How can a binder grip a surface that mixes greasy leucine, isoleucine and phenylalanine side chains with small polar groups and flexible positive charges? The nonpolar groups need burying, while any polar group buried with them needs a partner. This site on the large ribosomal subunit protein bL17, from unclassified Elusimicrobiota, poses that problem for an 88-residue minibinder.

Target sequence: MKNVKNRKIGRETQHRFSTLRSLSTALIENESIKTTLPKAKELVKYASKIITKAKKGGLANRRLVLRDIKSSLAISKLFGPLSERFKDRPGGYTRIYKLGRRVSDGSEMAIVKLVE

Starting binder: DENEEFKQFLLSSMKIFIDLFEEFGNEEKSDLAFELEDRMKELQERLESEEPDEETLREIYEEMNKINKEFIELVDEEDEEEEEEEEQ

The two are predicted to dock like this:
């Protein structure tokens, strides 16, 4: 059976992954980021996977992280101080703080922070 | 001292990337990865050789980012060619 390469990325899907990658990069760089609550929940899952891979180390895990994180600062933090900070923590590297609804459009807002 | 903290951050980051470049170069037989490693080591020596001021630290940081960008592009290119969505 021949596998045909699908455009696995439509315009909306590509935009959503690009947004999630950008949010993750900003979270790692600044250790705090403000976004909508739905994006915050997705970000927590996504960032947790990235941080766990960075902690494991080795070329294979580091290559997987580099697929998603392209900022030199974020990469340095992930493979260095964040891996050390979280080395004894099995998960739960982030916390969501709900901010209530934004006046302009009623979106429920949140801040995501790295713990510690 | 903020400059000393930033210097130590840069040194730590450079060690991480040097190890990564060497490992990648060995695994993938990549001359470009070894060239990036050499450039990062030269930059590391520059950082260690004096007490750099804030402007010099910023210049070194930007050069490190440039080297890392080239490496990330190398990794992305090889991942697309070797491991993933192209079925034979």
């Amino acid at each position: 059976m021949k596998n045909v390469k699908n455009r696995k990325i439509g315009r909306e899907t590509q935009h959503r992954f690009s947004t999630l990658r950008s949010l993750s990069t900003a979270l790692i760089e600044n250790e705090s980021i403000k976004t909508t609550l739905p994006k915050a929940k997705e970000l927590v899952k996504y960032a947790s996977k990235i941080i766990t891979k960075a902690k494991k180390g080795g070329l294979a895990n580091r290559r997987l992280v580099l697929r998603d994180i392209k900022s030199s600062l974020a990469i340095s933090k992930l493979f260095g101080p964040l891996s050390e900070r979280f080395k004894d923590r099995p998960g739960g590297y982030t916390r969501i703080y709900k901010l209530g609804r934004r006046v302009s459009d009623g979106s429920e807002m949140a801040i995501v922070k790295l713990v510690e | 001292d903020e400059n000393e903290e930033f210097k130590q951050f840069l040194l730590s980051s450079m060690k991480i990337f040097i190890d990564l470049f060497e490992e990648f170069g060995n695994e993938e037989k990549s001359d470009l990865a070894f060239e990036l490693e050499d450039r990062m080591k030269e930059l590391q020596e520059r950082l260690e050789s004096e007490e750099p001021d804030e402007e010099t630290l910023r210049e070194i940081y930007e050069e490190m980012n440039k080297i890392n960008k080239e490496f990330i592009e190398l990794v992305d290119e090889e991942d697309e060619e070797e491991e993933e969505e192209e079925e034979q």

All structures and binding outcomes here are computer predictions, not measurements. Each mutant is built on and compared with the baseline, the best design so far. The binder faces the site with helices 1 and 3. Target residues are labelled as such; all others are the binder's.

## Mutant 1

Describe the change in predicted affinity resulting from Phe9Tyr + Leu20His + Glu23Gly + Asp79Gly.

Result: Predicted affinity falls sharply, and no reliable pose emerges. In the baseline, Leu20 rests against target Arg62 and Phe79, and Asp79 pairs with target Arg63 and Arg67. Polar histidine, lost charge and helix-loosening glycines could all contribute.

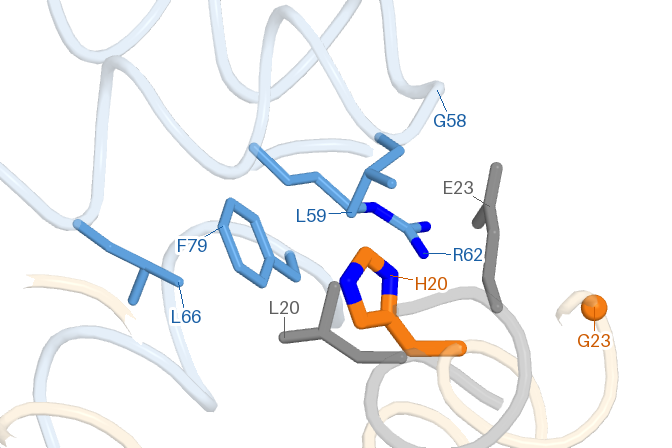
Leu20His and Glu23Gly near target Leu59, Arg62 and Phe79, with old side chains gray, new ones orange and target residues blue. Only one of the repeated predictions is pictured each time, with dashes for its possible hydrogen bonds; the description keeps to bonds found in a majority of the models.

## Mutant 2

What happens to binding when the binder carries Phe9Trp + Ile16Val + Phe24Ala + Glu28Gln?

Result: Binding probably deteriorates, and the pose is uncertain. Alanine lacks the ring with which Phe24 covers target Leu59 and Arg63, and glutamine cannot form Glu28's salt bridge to that arginine. No swap can be blamed alone.

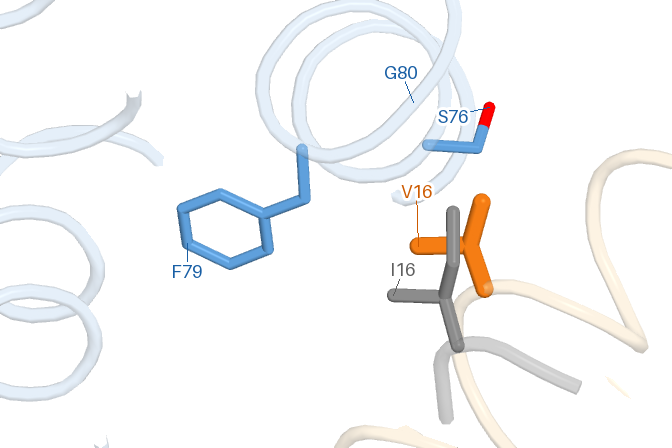
Ile16Val beside target Ser76, Phe79 and Gly80.

## Mutant 3

Classify the predicted effect of Phe17Trp on binding as increased, decreased or unchanged.

Result: Greatly increased, in the model. Phe17, on helix 1, touches only target Ile75. Tryptophan keeps that contact, reaches target Ser72 and hydrogen-bonds to target Ser76. A larger ring with an NH donor seems suited to this partly polar patch. This mutant becomes the baseline.

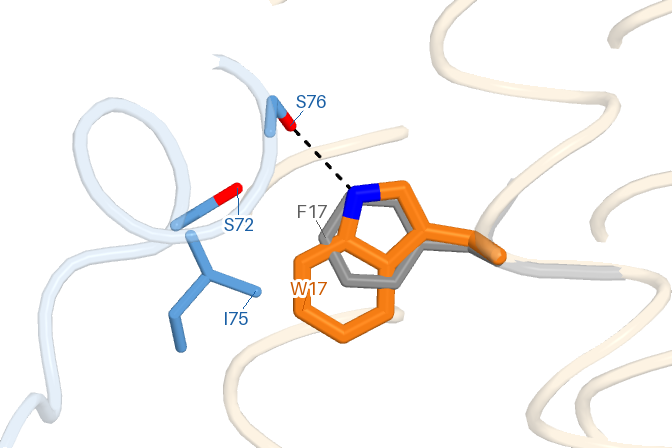
Phe17Trp beside target Ser72, Ile75 and Ser76.

## Mutant 4

How does predicted affinity change with Tyr61Val?

Result: Predicted affinity falls. Tyr61, on helix 3, only grazes target Leu73, but valine makes no lasting contact, and nearby Asn65 stops packing against target Ser72. The ring may support this edge of the interface.

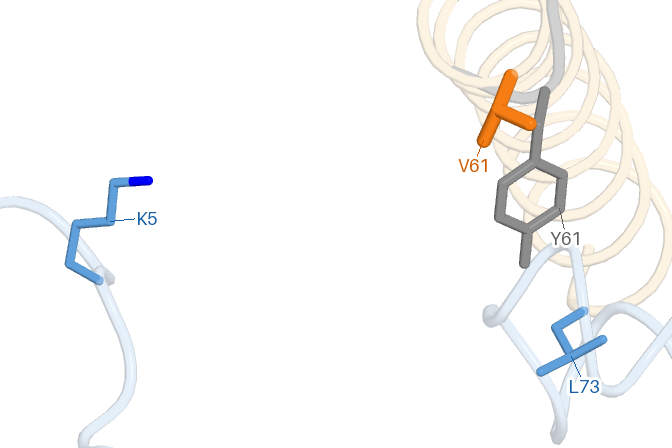
Tyr61Val near target Lys5 and Leu73.

## Mutant 5

What happens to binding with Phe9Leu + Ile16Arg + Asn68Gln + Glu78Leu?

Result: Binding probably deteriorates badly, with no dependable pose. Arginine puts a charge where Ile16 meets the ring of target Phe79, and the longer glutamine may misplace Asn68's hydrogen bond to target Ser72. Both are only suspects.

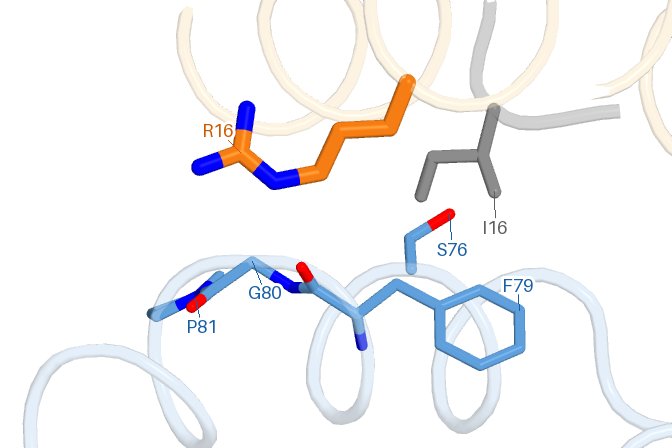
Ile16Arg beside target Ser76, Phe79, Gly80 and Pro81.

## Mutant 6

Is predicted binding increased, decreased or unchanged by Phe24Ile + Val75Asn?

Result: Greatly decreased, by prediction. Ile24 keeps target Leu59 but loses target Arg63. Asn75 trades nonpolar contact with target Leu66 for a hydrogen bond to that arginine. The binder shifts and Asp79 loses both salt bridges, which one hydrogen bond seemingly cannot repay.

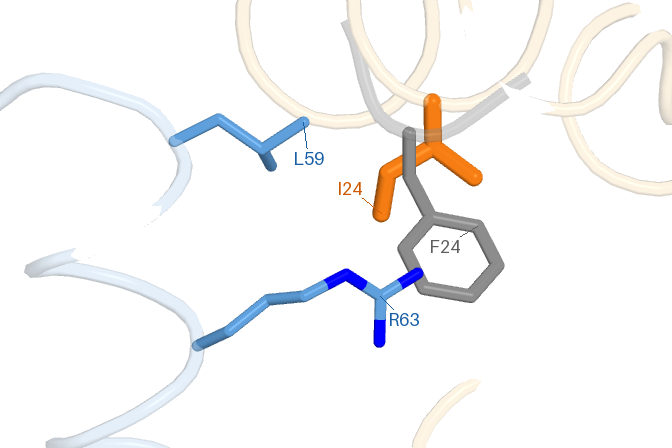
Phe24Ile beside target Leu59 and Arg63.

## Mutant 7

Describe the change in predicted affinity from Glu5Arg + Phe24Ile + Thr56Glu + Asp79Leu.

Result: Predicted affinity falls. Positions 5 and 56 stay off the target, and Ile24 here retains both of the ring's partners. Uncharged Leu79 gives up the bridges to target Arg63 and Arg67. Glu78 and Glu82 step in, but apparently do not compensate for everything lost.

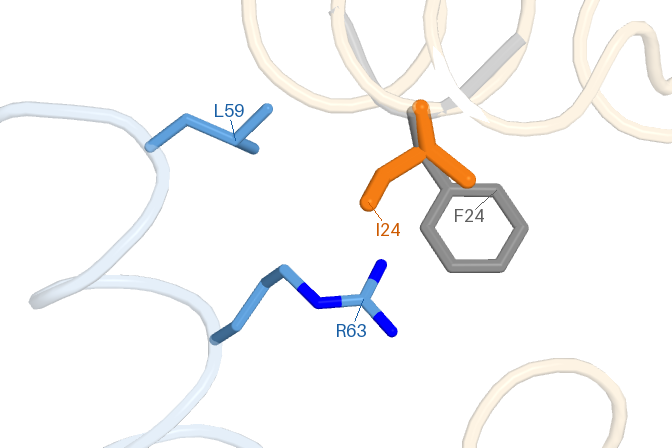
Phe24Ile with target Leu59 and Arg63.

## Mutant 8

What becomes of binding with Ile16Ser + Leu20Tyr + Glu23Val + Ile72Asp?

Result: Binding probably weakens greatly, and the model finds no convincing pose. Ile16 normally covers target Phe79, and Ile72 covers target Lys70 and Ile75. Serine and aspartate are poor substitutes for such greasy groups, and Tyr20 may add crowding.

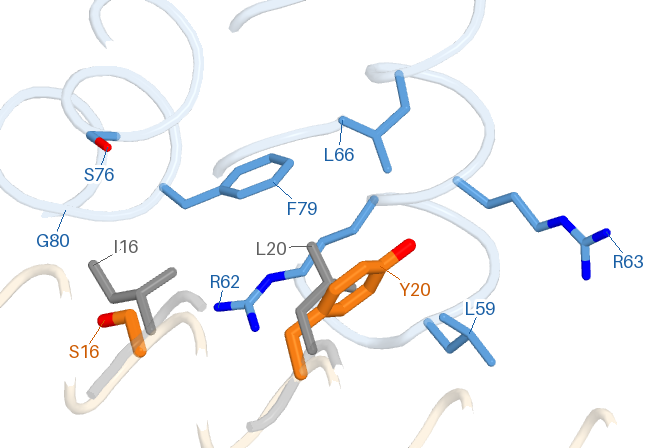
Leu20Tyr and Ile16Ser near target Arg62, Leu66 and Phe79.

## Mutant 9

Classify the predicted effect of Phe9Tyr + Glu28Gly + Tyr61Ile + Asn65Arg.

Result: A large predicted decrease. Gly28 loses the bridge to target Arg63, and Arg65 loses the hydrogen bond to target Ser72. Tyr9 only brushes target Leu73, while Ile61 misses it. New contacts in the middle of helix 1 seem too little to offset this.

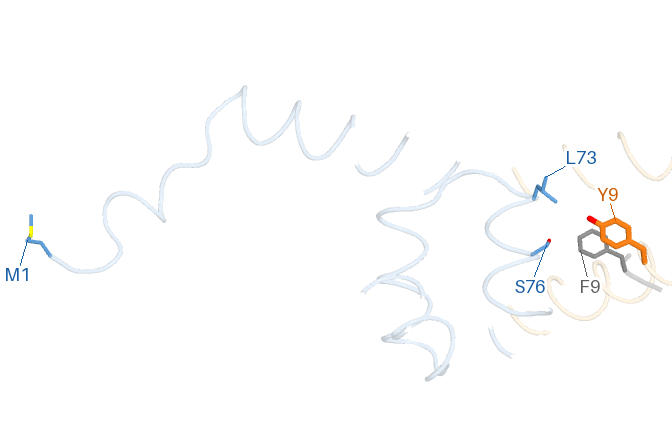
Phe9Tyr near target Met1, Leu73 and Ser76.

## Mutant 10

How does predicted affinity respond to Phe6Trp + Phe24Leu?

Result: Predicted affinity falls. Neither ring at position 6 engages the target. Leu24 just skims target Leu59 and Arg63, so losing phenylalanine's broad face is the likelier cause, despite a new bridge from Glu78 to that arginine.

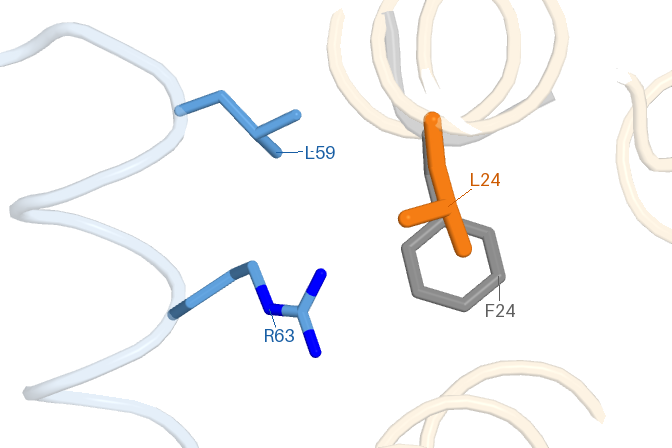
Phe24Leu beside target Leu59 and Arg63.

## Mutant 11

What happens to binding when the binder carries Glu28Asp + Asp76Lys?

Result: Binding probably deteriorates sharply. Asp28 still pairs with target Arg63, although Phe24 slips off target Leu59. Lys76 abolishes the salt bridge to target Lys70 and places like charges near each other, a plausible source of the loss.

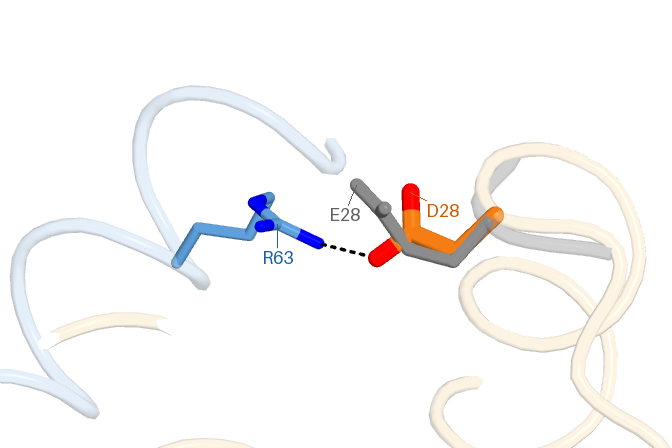
Glu28Asp beside target Arg63.

## Mutant 12

Is predicted binding increased, decreased or unchanged by Phe9Leu + Ile16Leu?

Result: Greatly decreased, in the model. Leu9 loses target Leu73 and Asn65 stops packing on target Ser72, but Leu16 keeps target Phe79 and Ser13 gains a hydrogen bond to target Ser76. These modest changes do not fully explain so large a drop.

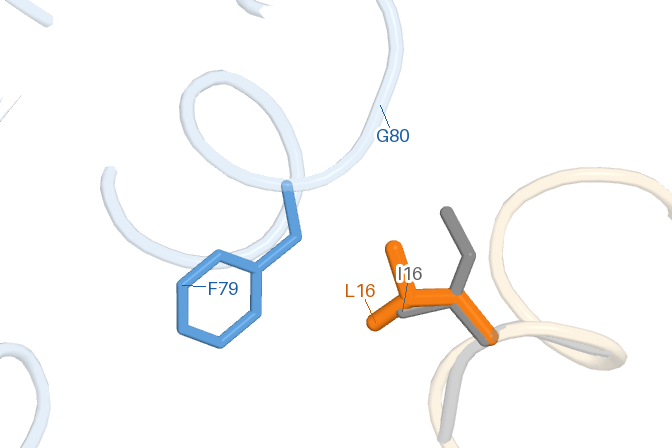
Ile16Leu beside target Phe79 and Gly80.

## Mutant 13

Describe the change in predicted affinity from Phe9Tyr + Phe24Tyr + Arg58Leu + Glu78Gln.

Result: Predicted affinity falls. Tyr24 preserves the ring's contacts, and positions 58 and 78 contribute little before or after. Tyr9 sits only loosely against target Leu73 and Ser76. The added hydroxyls may be awkward to bury, but no cause is isolated.

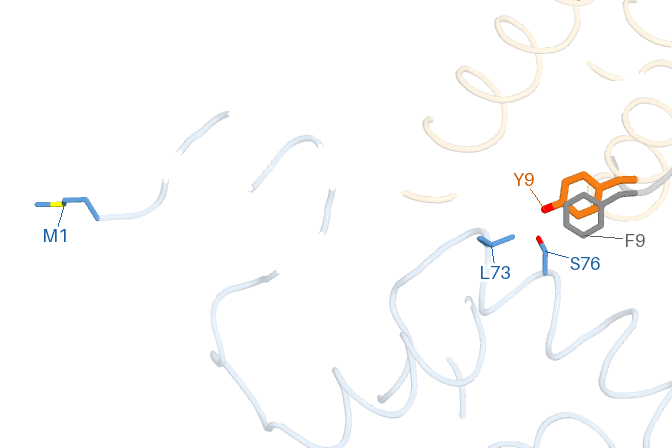
Phe9Tyr with target Met1, Leu73 and Ser76.

## Mutant 14

What happens to binding with Phe9Leu + Glu23Tyr + Asn68Asp + Asp76Glu?

Result: Binding probably improves. Glu23 touches only target Leu59, whereas tyrosine spreads across target Gly58, Leu59 and Arg62 and hydrogen-bonds to the leucine's backbone. Leu9, Asp68 and Glu76 keep target Leu73, Ser72 and Lys70, respectively. The pose shifts, and Ser13 replaces Trp17 in bonding to target Ser76. Tyrosine's wider coverage is an attractive explanation, but credit is shared. All four swaps join the baseline.

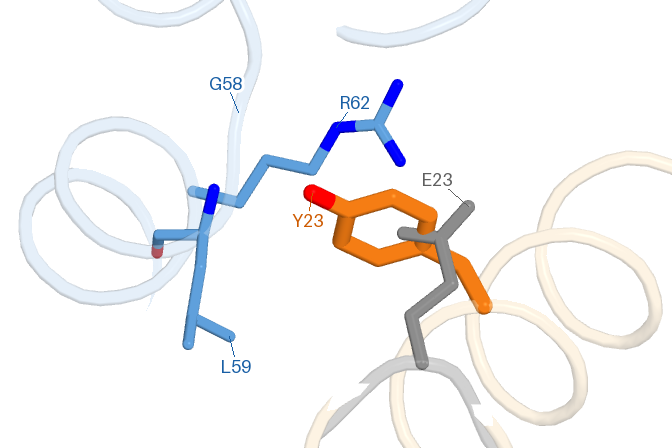
Glu23Tyr beside target Gly58, Leu59 and Arg62.

## Mutant 15

Classify the predicted effect of Ile16Val + Glu80Phe.

Result: Essentially unchanged, by prediction. Val16 keeps target Ser76 and Gly80 and touches target Phe79, so a smaller branched group appears adequate. Position 80 stays clear of the target. Neither swap is kept.

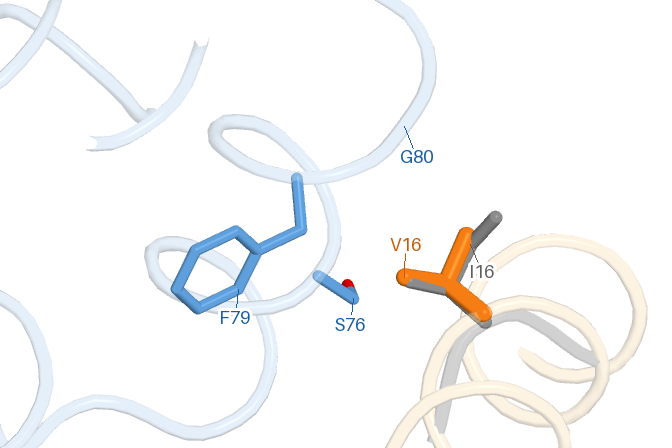
Ile16Val with target Ser76, Phe79 and Gly80.

## Mutant 16

How does predicted affinity change with Trp17Val?

Result: Predicted affinity plummets, and no trustworthy pose remains. In this baseline, Trp17 lies against target Leu66, Ser72 and Ile75 and hydrogen-bonds to the serine's backbone. Valine has neither the reach nor the donor, and probably leaves a central gap.

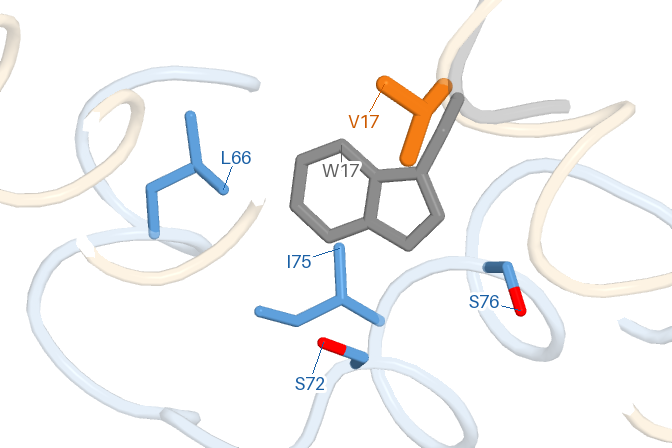
Trp17Val near target Leu66, Ser72, Ile75 and Ser76.

## Mutant 17

What becomes of binding with Leu20Glu + Phe71Tyr + Glu78Gln + Glu83Gln?

Result: Binding probably deteriorates severely, and the pose is unresolved. Polar groups arrive where Leu20 meets target Phe79 and Phe71 meets target Leu66. The glutamines also remove charges that pair with target Arg63 and Arg67. Either kind of change could be costly.

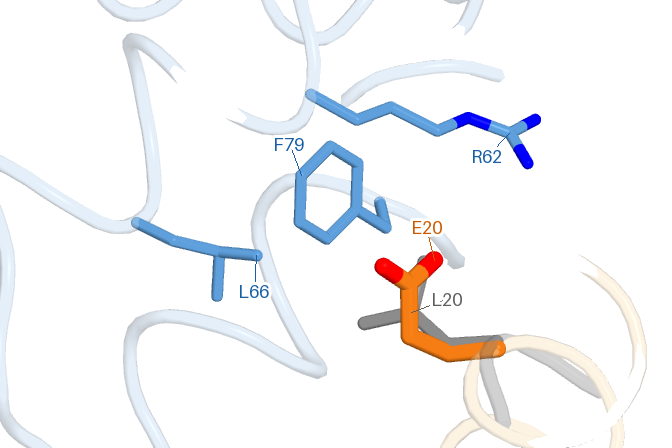
Leu20Glu near target Arg62, Leu66 and Phe79.

## Mutant 18

Is predicted binding increased, decreased or unchanged by Phe24Ile + Val75Asn + Asp79Leu + Glu87Asn?

Result: Decreased, in the model. Phe24 spans target Leu59, Arg62, Arg63 and Leu66, but isoleucine only brushes the first. Leu79 touches target Arg63 and Arg67 without pairing their charges, and position 87 makes no contact. Asn75's hydrogen bonds to target Arg63 seem insufficient compensation.

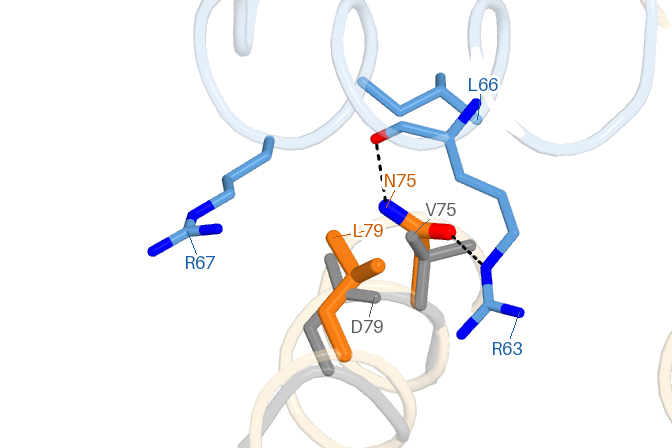
Val75Asn and Asp79Leu beside target Arg63, Leu66 and Arg67.

## Mutant 19

Describe the change in predicted affinity resulting from Glu27Ala + Ile72Phe.

Result: Predicted affinity rises. Ile72 reaches only target Lys70 in the baseline, while phenylalanine adds target Leu66 and Ile75. Ala27 lightly touches target Leu59, where glutamate has no lasting contact. Fuller nonpolar packing is the likely reason, though the swaps are not tested separately. Both are kept.

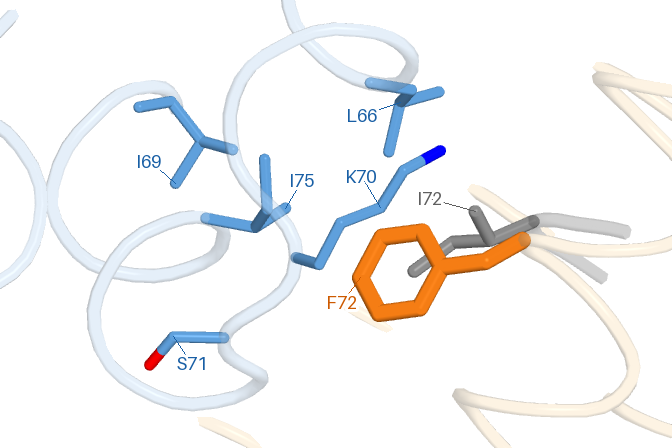
Ile72Phe beside target Leu66, Lys70 and Ile75.

## What this target wants

Mutant 19 is the best design overall, with a confidently modelled interface and far stronger predicted binding than the start. It carries Phe9Leu + Phe17Trp + Glu23Tyr + Glu27Ala + Asn68Asp + Ile72Phe + Asp76Glu.

Final binder: DENEEFKQLLLSSMKIWIDLFEYFGNAEKSDLAFELEDRMKELQERLESEEPDEETLREIYEEMNKIDKEFFELVEEEDEEEEEEEEQ

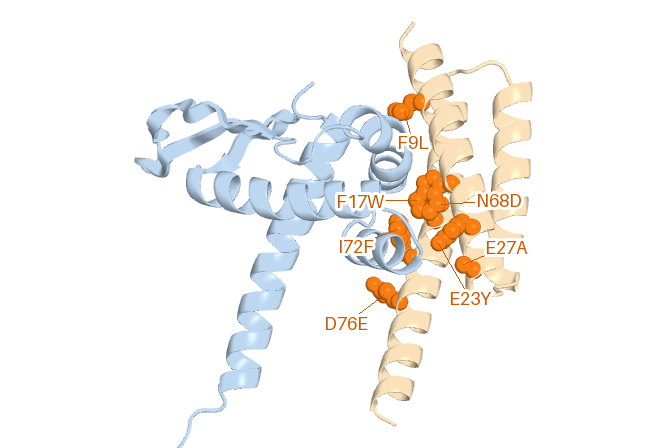
The final complex, with the target pale blue, the binder pale orange and side chains that differ from the start as orange spheres.

The predictions favor an aromatic center over target Leu66 and Ile75. Tryptophan at binder position 17 has the clearest support, from two single swaps. Phe71 and Phe72 pack alongside it, while Tyr23 and Phe24 cover target Leu59 and Arg62. Nonpolar side chains at 16 and 20 suit target Phe79, and Leu9 and Tyr61 meet target Leu73.

Around that center, the favored designs offer hydrogen-bond partners: Ser13 for target Ser76, and Asn65 and Asp68 for target Ser72. Acids at 28, 78, 79 and 82 meet target Arg63, with Asp79 also reaching target Arg67, and an acid at 76 meets target Lys70.

The predictions argue against shrinking the rings at 17 and 61. More tentatively, since these swaps come in groups, they disfavor replacing Phe24, putting polar side chains at 16, 20, 72 or 75, and removing or reversing the charges that face the target's arginines and lysine.